# Mutating a nanobody against a Collimonas RabBD domain-containing protein

An arginine stands out among the glutamines, alanines and leucines of a helical surface on this target, a RabBD domain-containing protein from Collimonas. The binder was a 114-residue nanobody. All structures and binding changes described here are computational predictions, not experimental observations.

Target sequence: MSGGMATDLRGFVYPLASVQHRYQWQLDILQGKLAAVQAELLAEQGRLDELKQQMAVQAAHISKALQQRMNPLVHQRSIAYLVQCNGQIQEQEQRLSLLAEQRQEIRQECIKQQQRLELTEQHRLRCLEDYIAVEQVRQSNEADGDWIARSVWKERMDAPQIHVMPKLEGKA

Starting nanobody: QVQLQESGGGLVQAGGSLRLSCAASGSISNILLMGWYRQAPGKQREFVAISGSRTAVYAGSVKGRFTISRDNAKNTVYLQMNSLEPEDTAVYYCNVHVGSSSYWGQGTQVTVSA

Folding the sequences together gives this model.
């Protein structure tokens, strides 16, 4: 019966609440950075896909023009254009690789911060359990003390040494 | 393993609205990002919106019309799509990043008629 009674938790103060709030705020910042890098990665992938499509279209035009006896100067310029496109593709692939490395680094920092938050939450729950246990013992002692004090008070009727709220002495 | 349950797709007239939702379950203690992507027939999959815990990033084509939101307690991400245009017709996919892995939903069809 007594194990199911609700305890007033409004008196509980977690001693590391400010640290836990700081860890959450740091995680929020990291997740924002991760979202930004992910979006940039996808935008750069779209640019790479456009470059590859442009190169494929031009290569098809050159292949068709060779069947129709293209002017040598036009052919040479078309090949130079394809070489330039390939260079741009390689640069874009390097940019994507760097962004992917940045994403992985930020992801690992997010995981570390989530672990720190989980540890503080486990600690907070232990602190809360200790508070509940102490509060339940205090409530039981007050019930017994009130009964004892009431019996002593009836017998003496003098200036009492009755401790109405023993827990109040511990709040200093 | 992570399971994703998408809902809210359907047929709507241009100018209309839809709300998509995606609930994540399973081994989800480390969700880092939740987001929406879409793929129209014959086109490549494109990003629509990505949410961190308190931040969001949008594709330019949907900014101002779509709103991503996230309920961390339910591990659910939503996409409110307003002022829908026929060009928004696509299969919409939920994506979540959990720890070092990412997971995709099966997709939900959104069709916007002229």
């Amino acid at each position: 019966m007594s194990g199911g009674m609700a305890t007033d938790l409004r008196g509980f103060v977690y001693p590391l609440a400010s640290v836990q709030h700081r860890y959450q705020w740091q995680l929020d910042i990291l997740q924002g950075k991760l979202a930004a890098v992910q979006a940039e990665l996808l935008a750069e992938q779209g640019r790479l896909d456009e470059l590859k499509q442009q190169m494929a279209v031009q290569a098809a035009h050159i292949s068709k023009a060779l069947q129709q006896r293209m002017n040598p100067l036009v052919h040479q310029r078309s090949i130079a254009y394809l070489v330039q496109c390939n260079g741009q593709i390689q640069e874009q692939e390097q940019r994507l690789s760097l962004l992917a490395e940045q994403r992985q680094e930020i992801r690992q920092e997010c995981i570390k911060q989530q672990q720190r938050l989980e540890l503080t939450e486990q600690h907070r729950l232990r602190c809360l359990e200790d508070y509940i246990a102490v509060e339940q013992v205090r409530q039981s002692n007050e019930a017994d003390g009130d009964w004892i004090a009431r019996s002593v008070w009836k017998e003496r009727m003098d200036a009492p040494q009755i401790h109405v709220m023993p827990k109040l002495e511990g709040k200093a | 393993q992570v399971q994703l349950q998408e809902s809210g797709g359907g047929l709507v007239q241009a100018g209309g609205s839809l709300r998509l939702s995606c609930a994540a379950s399973g081994s989800i203690s480390n969700i880092l990002l939740m987001g929406w992507y879409r793929q129209a027939p014959g086109k490549q999959r494109e990003f629509v919106a990505i949410s961190g815990s308190r931040t969001a990033v949008y594709a330019g084509s949907v900014k101002g019309r779509f709103t991503i939101s996230r309920d961390n307690a339910k591990n659910t991400v939503y996409l409110q799509m307003n002022s829908l245009e026929p060009e928004d017709t696509a299969v919409y996919y939920c994506n979540v990043h959990v720890g070092s892995s990412s997971y995709w939903g099966q997709g939900t069809q959104v069709t916007v008629s002229a």

Numbering runs sequentially along each chain, with no antibody scheme. In the starting model, that arginine, R107, hydrogen-bonded to H97 in the binder's CDR3. CDR1 lay against target L34 and Q114, CDR2 reached from target D28 to A39, and framework aromatics covered target L42. Each variant was compared with the parent sequence, meaning the best design up to that point.

## 1. S102D

S102D was predicted to improve binding. The CDR3 serine had made no lasting contact, whereas the aspartate formed salt bridges with target R103 and R107. These arginines sit a helical turn apart, so one carboxylate can plausibly serve both. The pose also shifted: binder L32 came against R107, while binder S53 lost its hydrogen bond to target D28. This variant became the parent sequence.

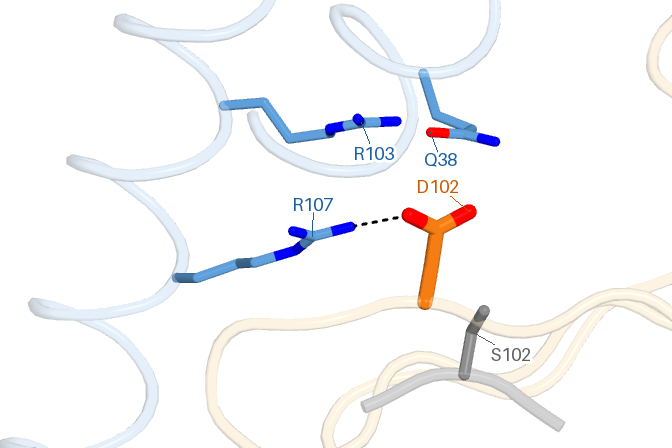
S102D near target Q38, R103 and R107, with the old side chain gray, the new one orange and target residues blue. The close-ups each come from a single predicted structure, whose polar contacts are dashed; a bond that most other predictions lack is treated as absent in the text.

## 2. S53N

With S53N in place, the binder was expected to hold the target about as before. This CDR2 position lost its hydrogen bond to target Q24 but kept its backbone bond to Q31, suggesting that the Q24 bond contributed little. The parent sequence stayed.

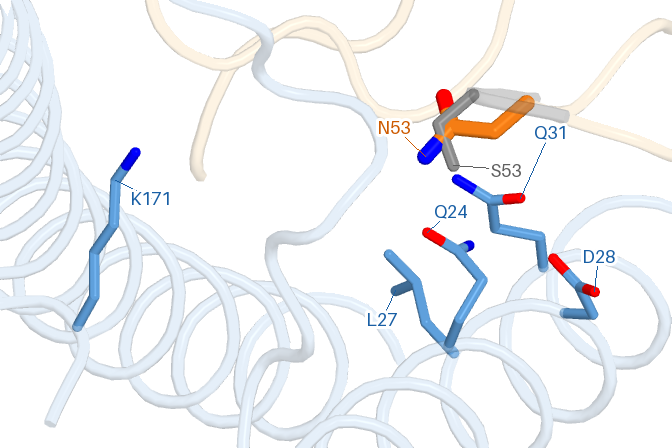
S53N with target Q24, L27, D28 and Q31.

## 3. D102E

D102E is worth a look, because it impaired predicted binding. Glutamate carries the same charge, yet it lost the salt bridges to target R103 and R107 and found no stable replacement. The extra methylene probably put the carboxylate out of register with the arginines. D102 was retained.

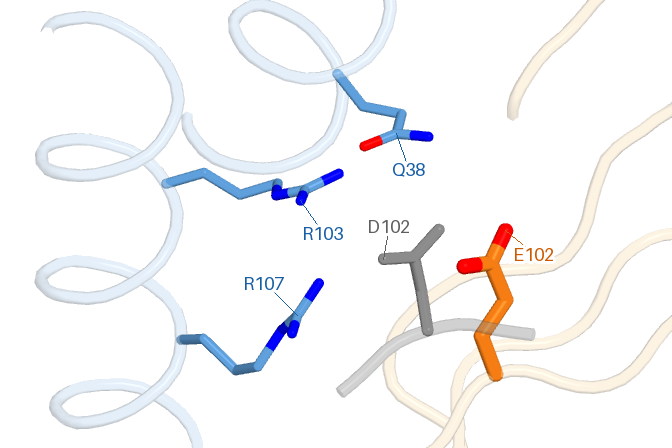
D102E with target Q38, R103 and R107.

## 4. V57R

Modelled engagement of the target intensified with V57R. The CDR2 valine had been out of steady contact since the pose shifted, and the arginine only grazed target G32. Elsewhere, binder D102 gained a hydrogen bond to target Q38, while binder L32 and H97 lost some packing. These contacts do not clearly explain the gain. R57 joined the parent sequence.

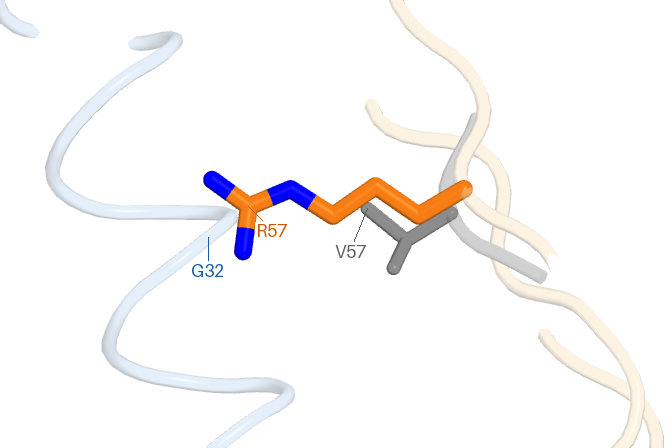
V57R beside target G32.

## 5. L33N

The predicted effect of L33N on binding was strongly unfavorable. The CDR1 leucine had rested against target Q31, L34 and A35, and with asparagine the complex could not be modelled reliably. A polar amide is likely a poor cover for this largely nonpolar patch. The mutation was dropped.

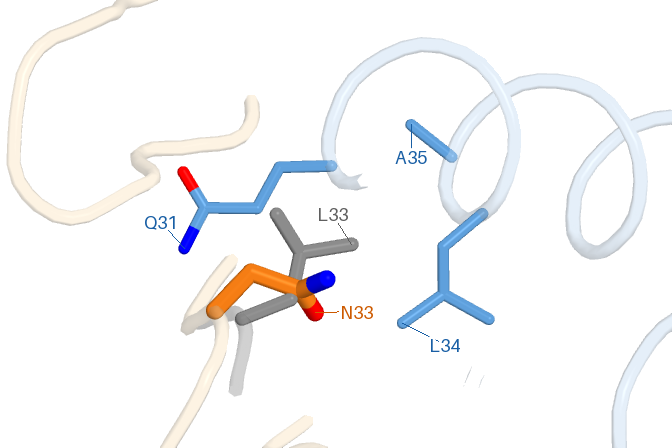
L33N, laid onto the earlier design's pose, with target Q31, L34 and A35.

## 6. I31T

I31T weakened computed binding. Both residues made the same CDR1 backbone hydrogen bond to target Q114. Neighboring binder L32 moved off target I111 and onto L34 and Q114. The isoleucine may help shape the loop, but the contacts leave the loss unexplained. I31 stayed.

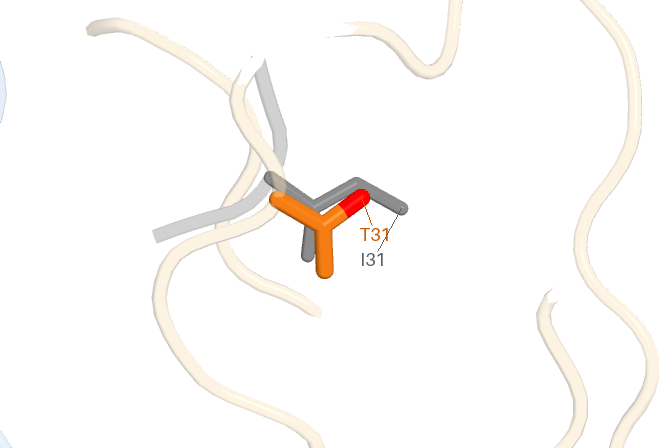
I31T, with no target residue close enough to be drawn.

## 7. R57K

Once R57K was introduced, the binder was predicted to bind much as before. Lysine brushed target G32 just as arginine had, so nothing here seemed to require the guanidinium group. The parent sequence kept R57.

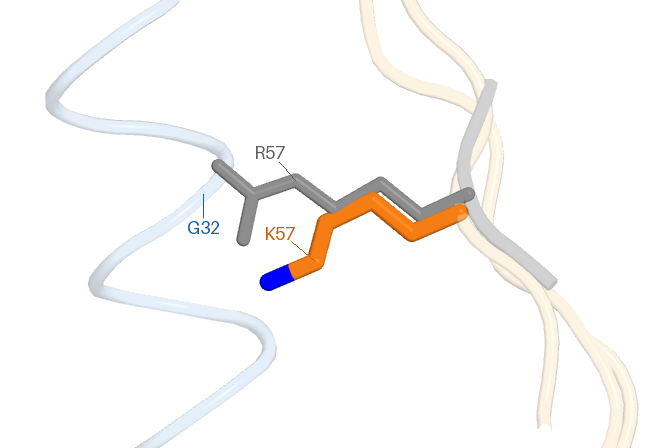
R57K beside target G32.

## 8. L33I, H97N and S100Y

The combination of L33I, H97N and S100Y improved predicted binding. In CDR1, I33 stayed against target Q31 and L34 and traded A35 for Q38. In CDR3, N97 kept the histidine's hydrogen bond to target R107 but not its contact with L34. Y100 preserved the backbone bond to R107, added one to Q104, and lay against Q108 and I111.

Binder N30 also settled against target I111, and binder L32 returned to L34. This variant alone could not show which mutation mattered. All three entered the parent sequence.

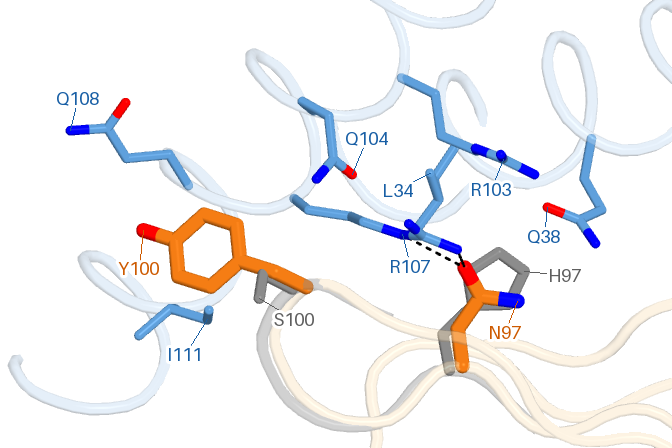
S100Y and H97N with target L34, Q38, Q104, R107, Q108 and I111.

## 9. S101N

Computed engagement persisted essentially unchanged with S101N. Serine and asparagine both made only glancing contact with target R107, so this CDR3 position appeared to contribute little directly. The mutation was not kept.

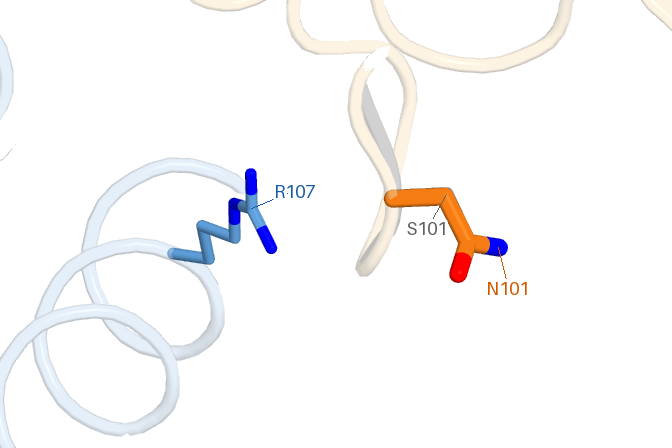
S101N beside target R107.

## 10. N30D

The predicted effect of N30D was roughly neutral. The CDR1 asparagine had leaned on target I111 and hydrogen-bonded to Q114, whereas aspartate only skimmed them. Those contacts were apparently dispensable, though N30 remained in the parent sequence.

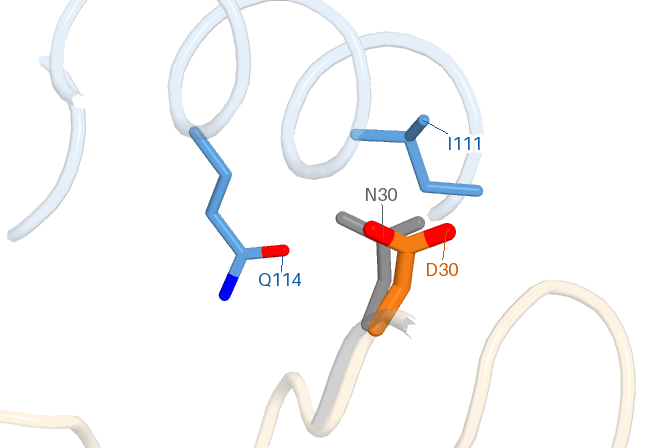
N30D with target I111 and Q114.

## 11. N30P

N30P had no appreciable effect on modelled binding. Proline also gave up the hydrogen bond to target Q114 and close contact with I111. Tolerance of both a charge and a rigid ring suggested a permissive position at the rim of the interface. The parent sequence was unchanged.

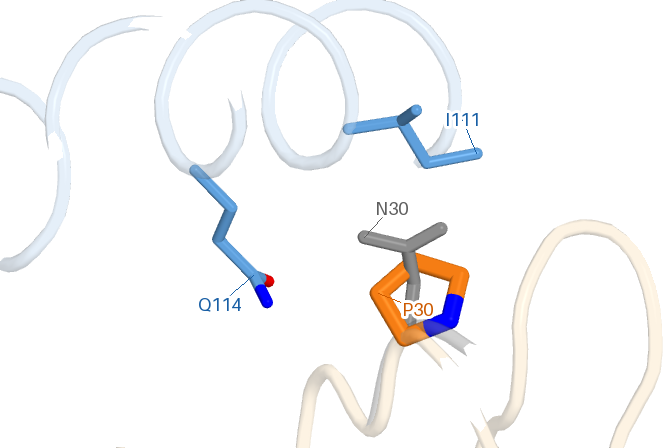
N30P with target I111 and Q114.

## 12. N95I

With N95I, the binder was expected to bind far more loosely. The asparagine at the base of CDR3 had hydrogen-bonded to target Q38, which an isoleucine side chain cannot do. Binder N30 also lost its hold on target I111 and Q114, and binder Y100 lost its backbone bond to Q104. Leaving Q38 without this polar partner may have unsettled the wider interface. N95 was retained.

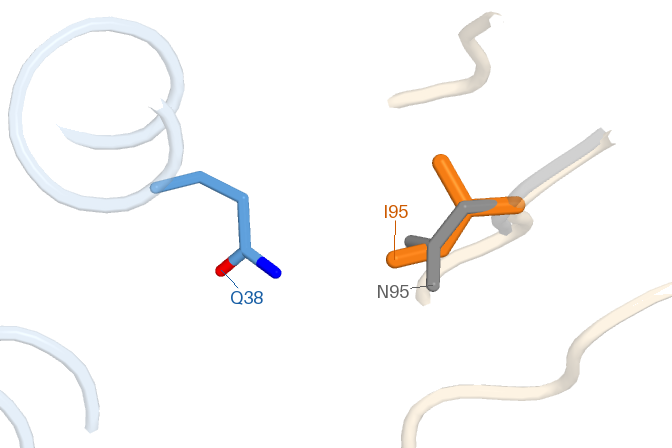
N95I beside target Q38.

## 13. L32S

L32S is worth a look, because it hardly moved predicted binding. The CDR1 leucine had nestled against target L34, R107 and C110. Serine lost all of that but kept the backbone hydrogen bond to Q31, while binder I33 gained contact with target A35. The backbone may matter more here than the side chain. The parent sequence kept L32.

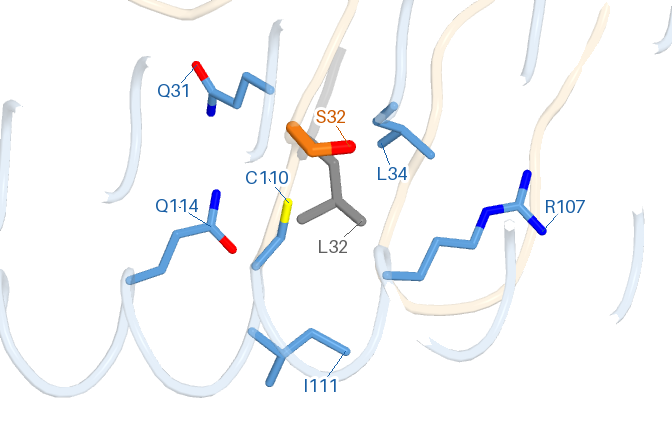
L32S with target Q31, L34, R107 and C110.

## 14. I33W, T55K and R57Y

Modelled engagement waned sharply with I33W, T55K and R57Y together. In the parent sequence, I33 lay against target Q31, L34 and Q38, T55 against D28, and R57 now against A35 and A36. The variant gave no trustworthy pose. Tryptophan may be too bulky for position 33, but its effect could not be separated from the CDR2 mutations. None was kept.

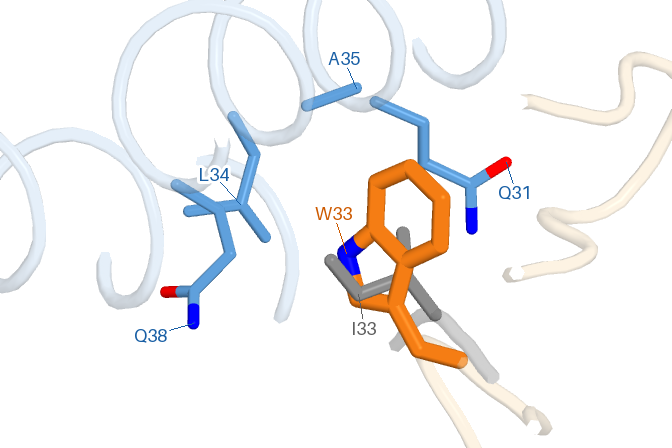
I33W with target Q31, L34, A35 and Q38.

## 15. G52T, R57N and G99R

For G52T, R57N and G99R combined, the predicted effect was strongly unfavorable. G52 in CDR2 had been in light contact with target Q31, G99 in CDR3 with R107 and I111, and R57 had covered A35 and A36. The variant could not be placed with confidence. Replacing glycines can strain loops, and R99 might repel target R107, but neither idea was tested alone. The set was discarded.

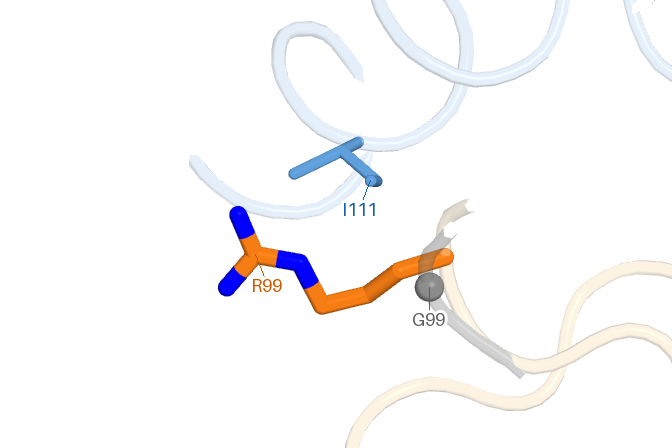
G99R, laid onto the earlier design's pose, beside target I111.

## 16. Y100S

Y100S left predicted binding about the same. Serine kept the backbone hydrogen bonds to target Q104 and R107, and replaced the ring's packing against Q108 and I111 with a hydrogen bond to Q108. This reversion suggested that the gain in variant 8 owed more to L33I, H97N or both. Y100 stayed in the parent sequence.

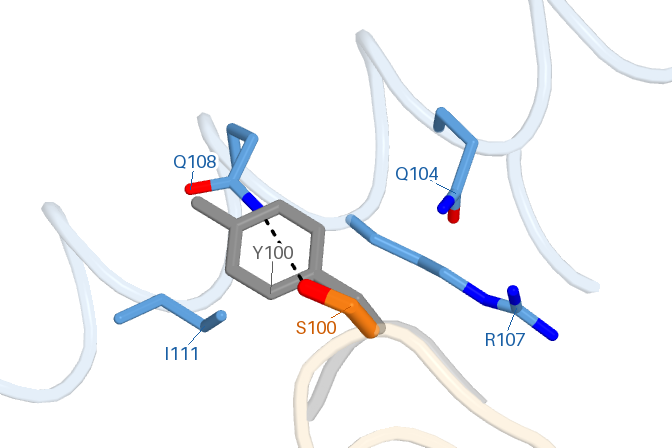
Y100S with target Q104, R107, Q108 and I111.

## 17. N30Q, G52R and R57I

Once N30Q, G52R and R57I were combined, the binder was predicted to bind much more loosely. Q30 lost contact with target I111 and Q114, I57 left A35 and A36, and R52 pressed against Q31. The pose shifted, pulling binder I33 off target Q38, F47 off A39 and R54 off D28. A large side chain replacing G52 could have forced that shift, although no single mutation can be blamed. The parent sequence stood.

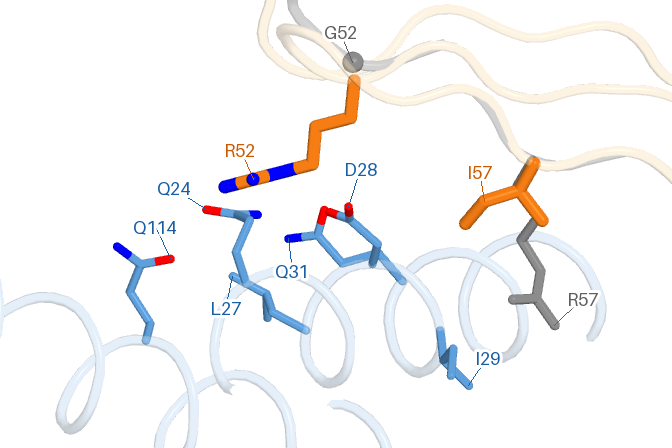
G52R and R57I, with the old binder laid onto the new pose, near target Q24, D28, Q31 and Q114.

## What the predictions favor

The best design was variant 8, carrying L33I, R57 in place of valine, H97N, S100Y and S102D. Its predicted binding was far better than that of the starting design, and its interface was modelled with confidence.

Final nanobody: QVQLQESGGGLVQAGGSLRLSCAASGSISNILIMGWYRQAPGKQREFVAISGSRTARYAGSVKGRFTISRDNAKNTVYLQMNSLEPEDTAVYYCNVNVGYSDYWGQGTQVTVSA

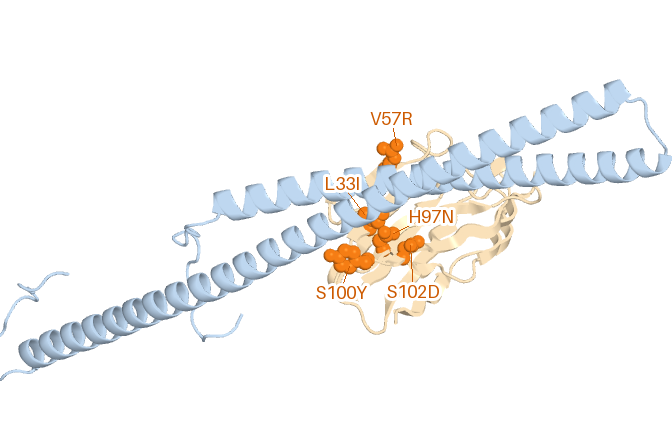
The final complex, with the target pale blue, the binder pale orange and side chains that differ from the start shown as orange spheres.

The predictions favored a short acidic side chain at binder position 102, facing target R103 and R107, and a hydrogen-bonding asparagine at 95, facing Q38. They favored leucine or isoleucine at 33 against target Q31 and L34, isoleucine over threonine at 31, and arginine or lysine over valine at 57. Histidine and asparagine at 97 both bonded to target R107. Binder Y37, R45 and F47 covered target L42 and A39, and binder R54 paired with D28, but these were never varied.

Binder positions 30, 32, 53, 100 and 101 tolerated the single mutations tried, with 32, 53 and 100 keeping their backbone hydrogen bonds. The predictions argued against lengthening D102 to glutamate, making position 33 polar or making position 95 hydrophobic. Tryptophan at 33 and replacements for G52 or G99 also call for caution, though that evidence came only from combined mutations.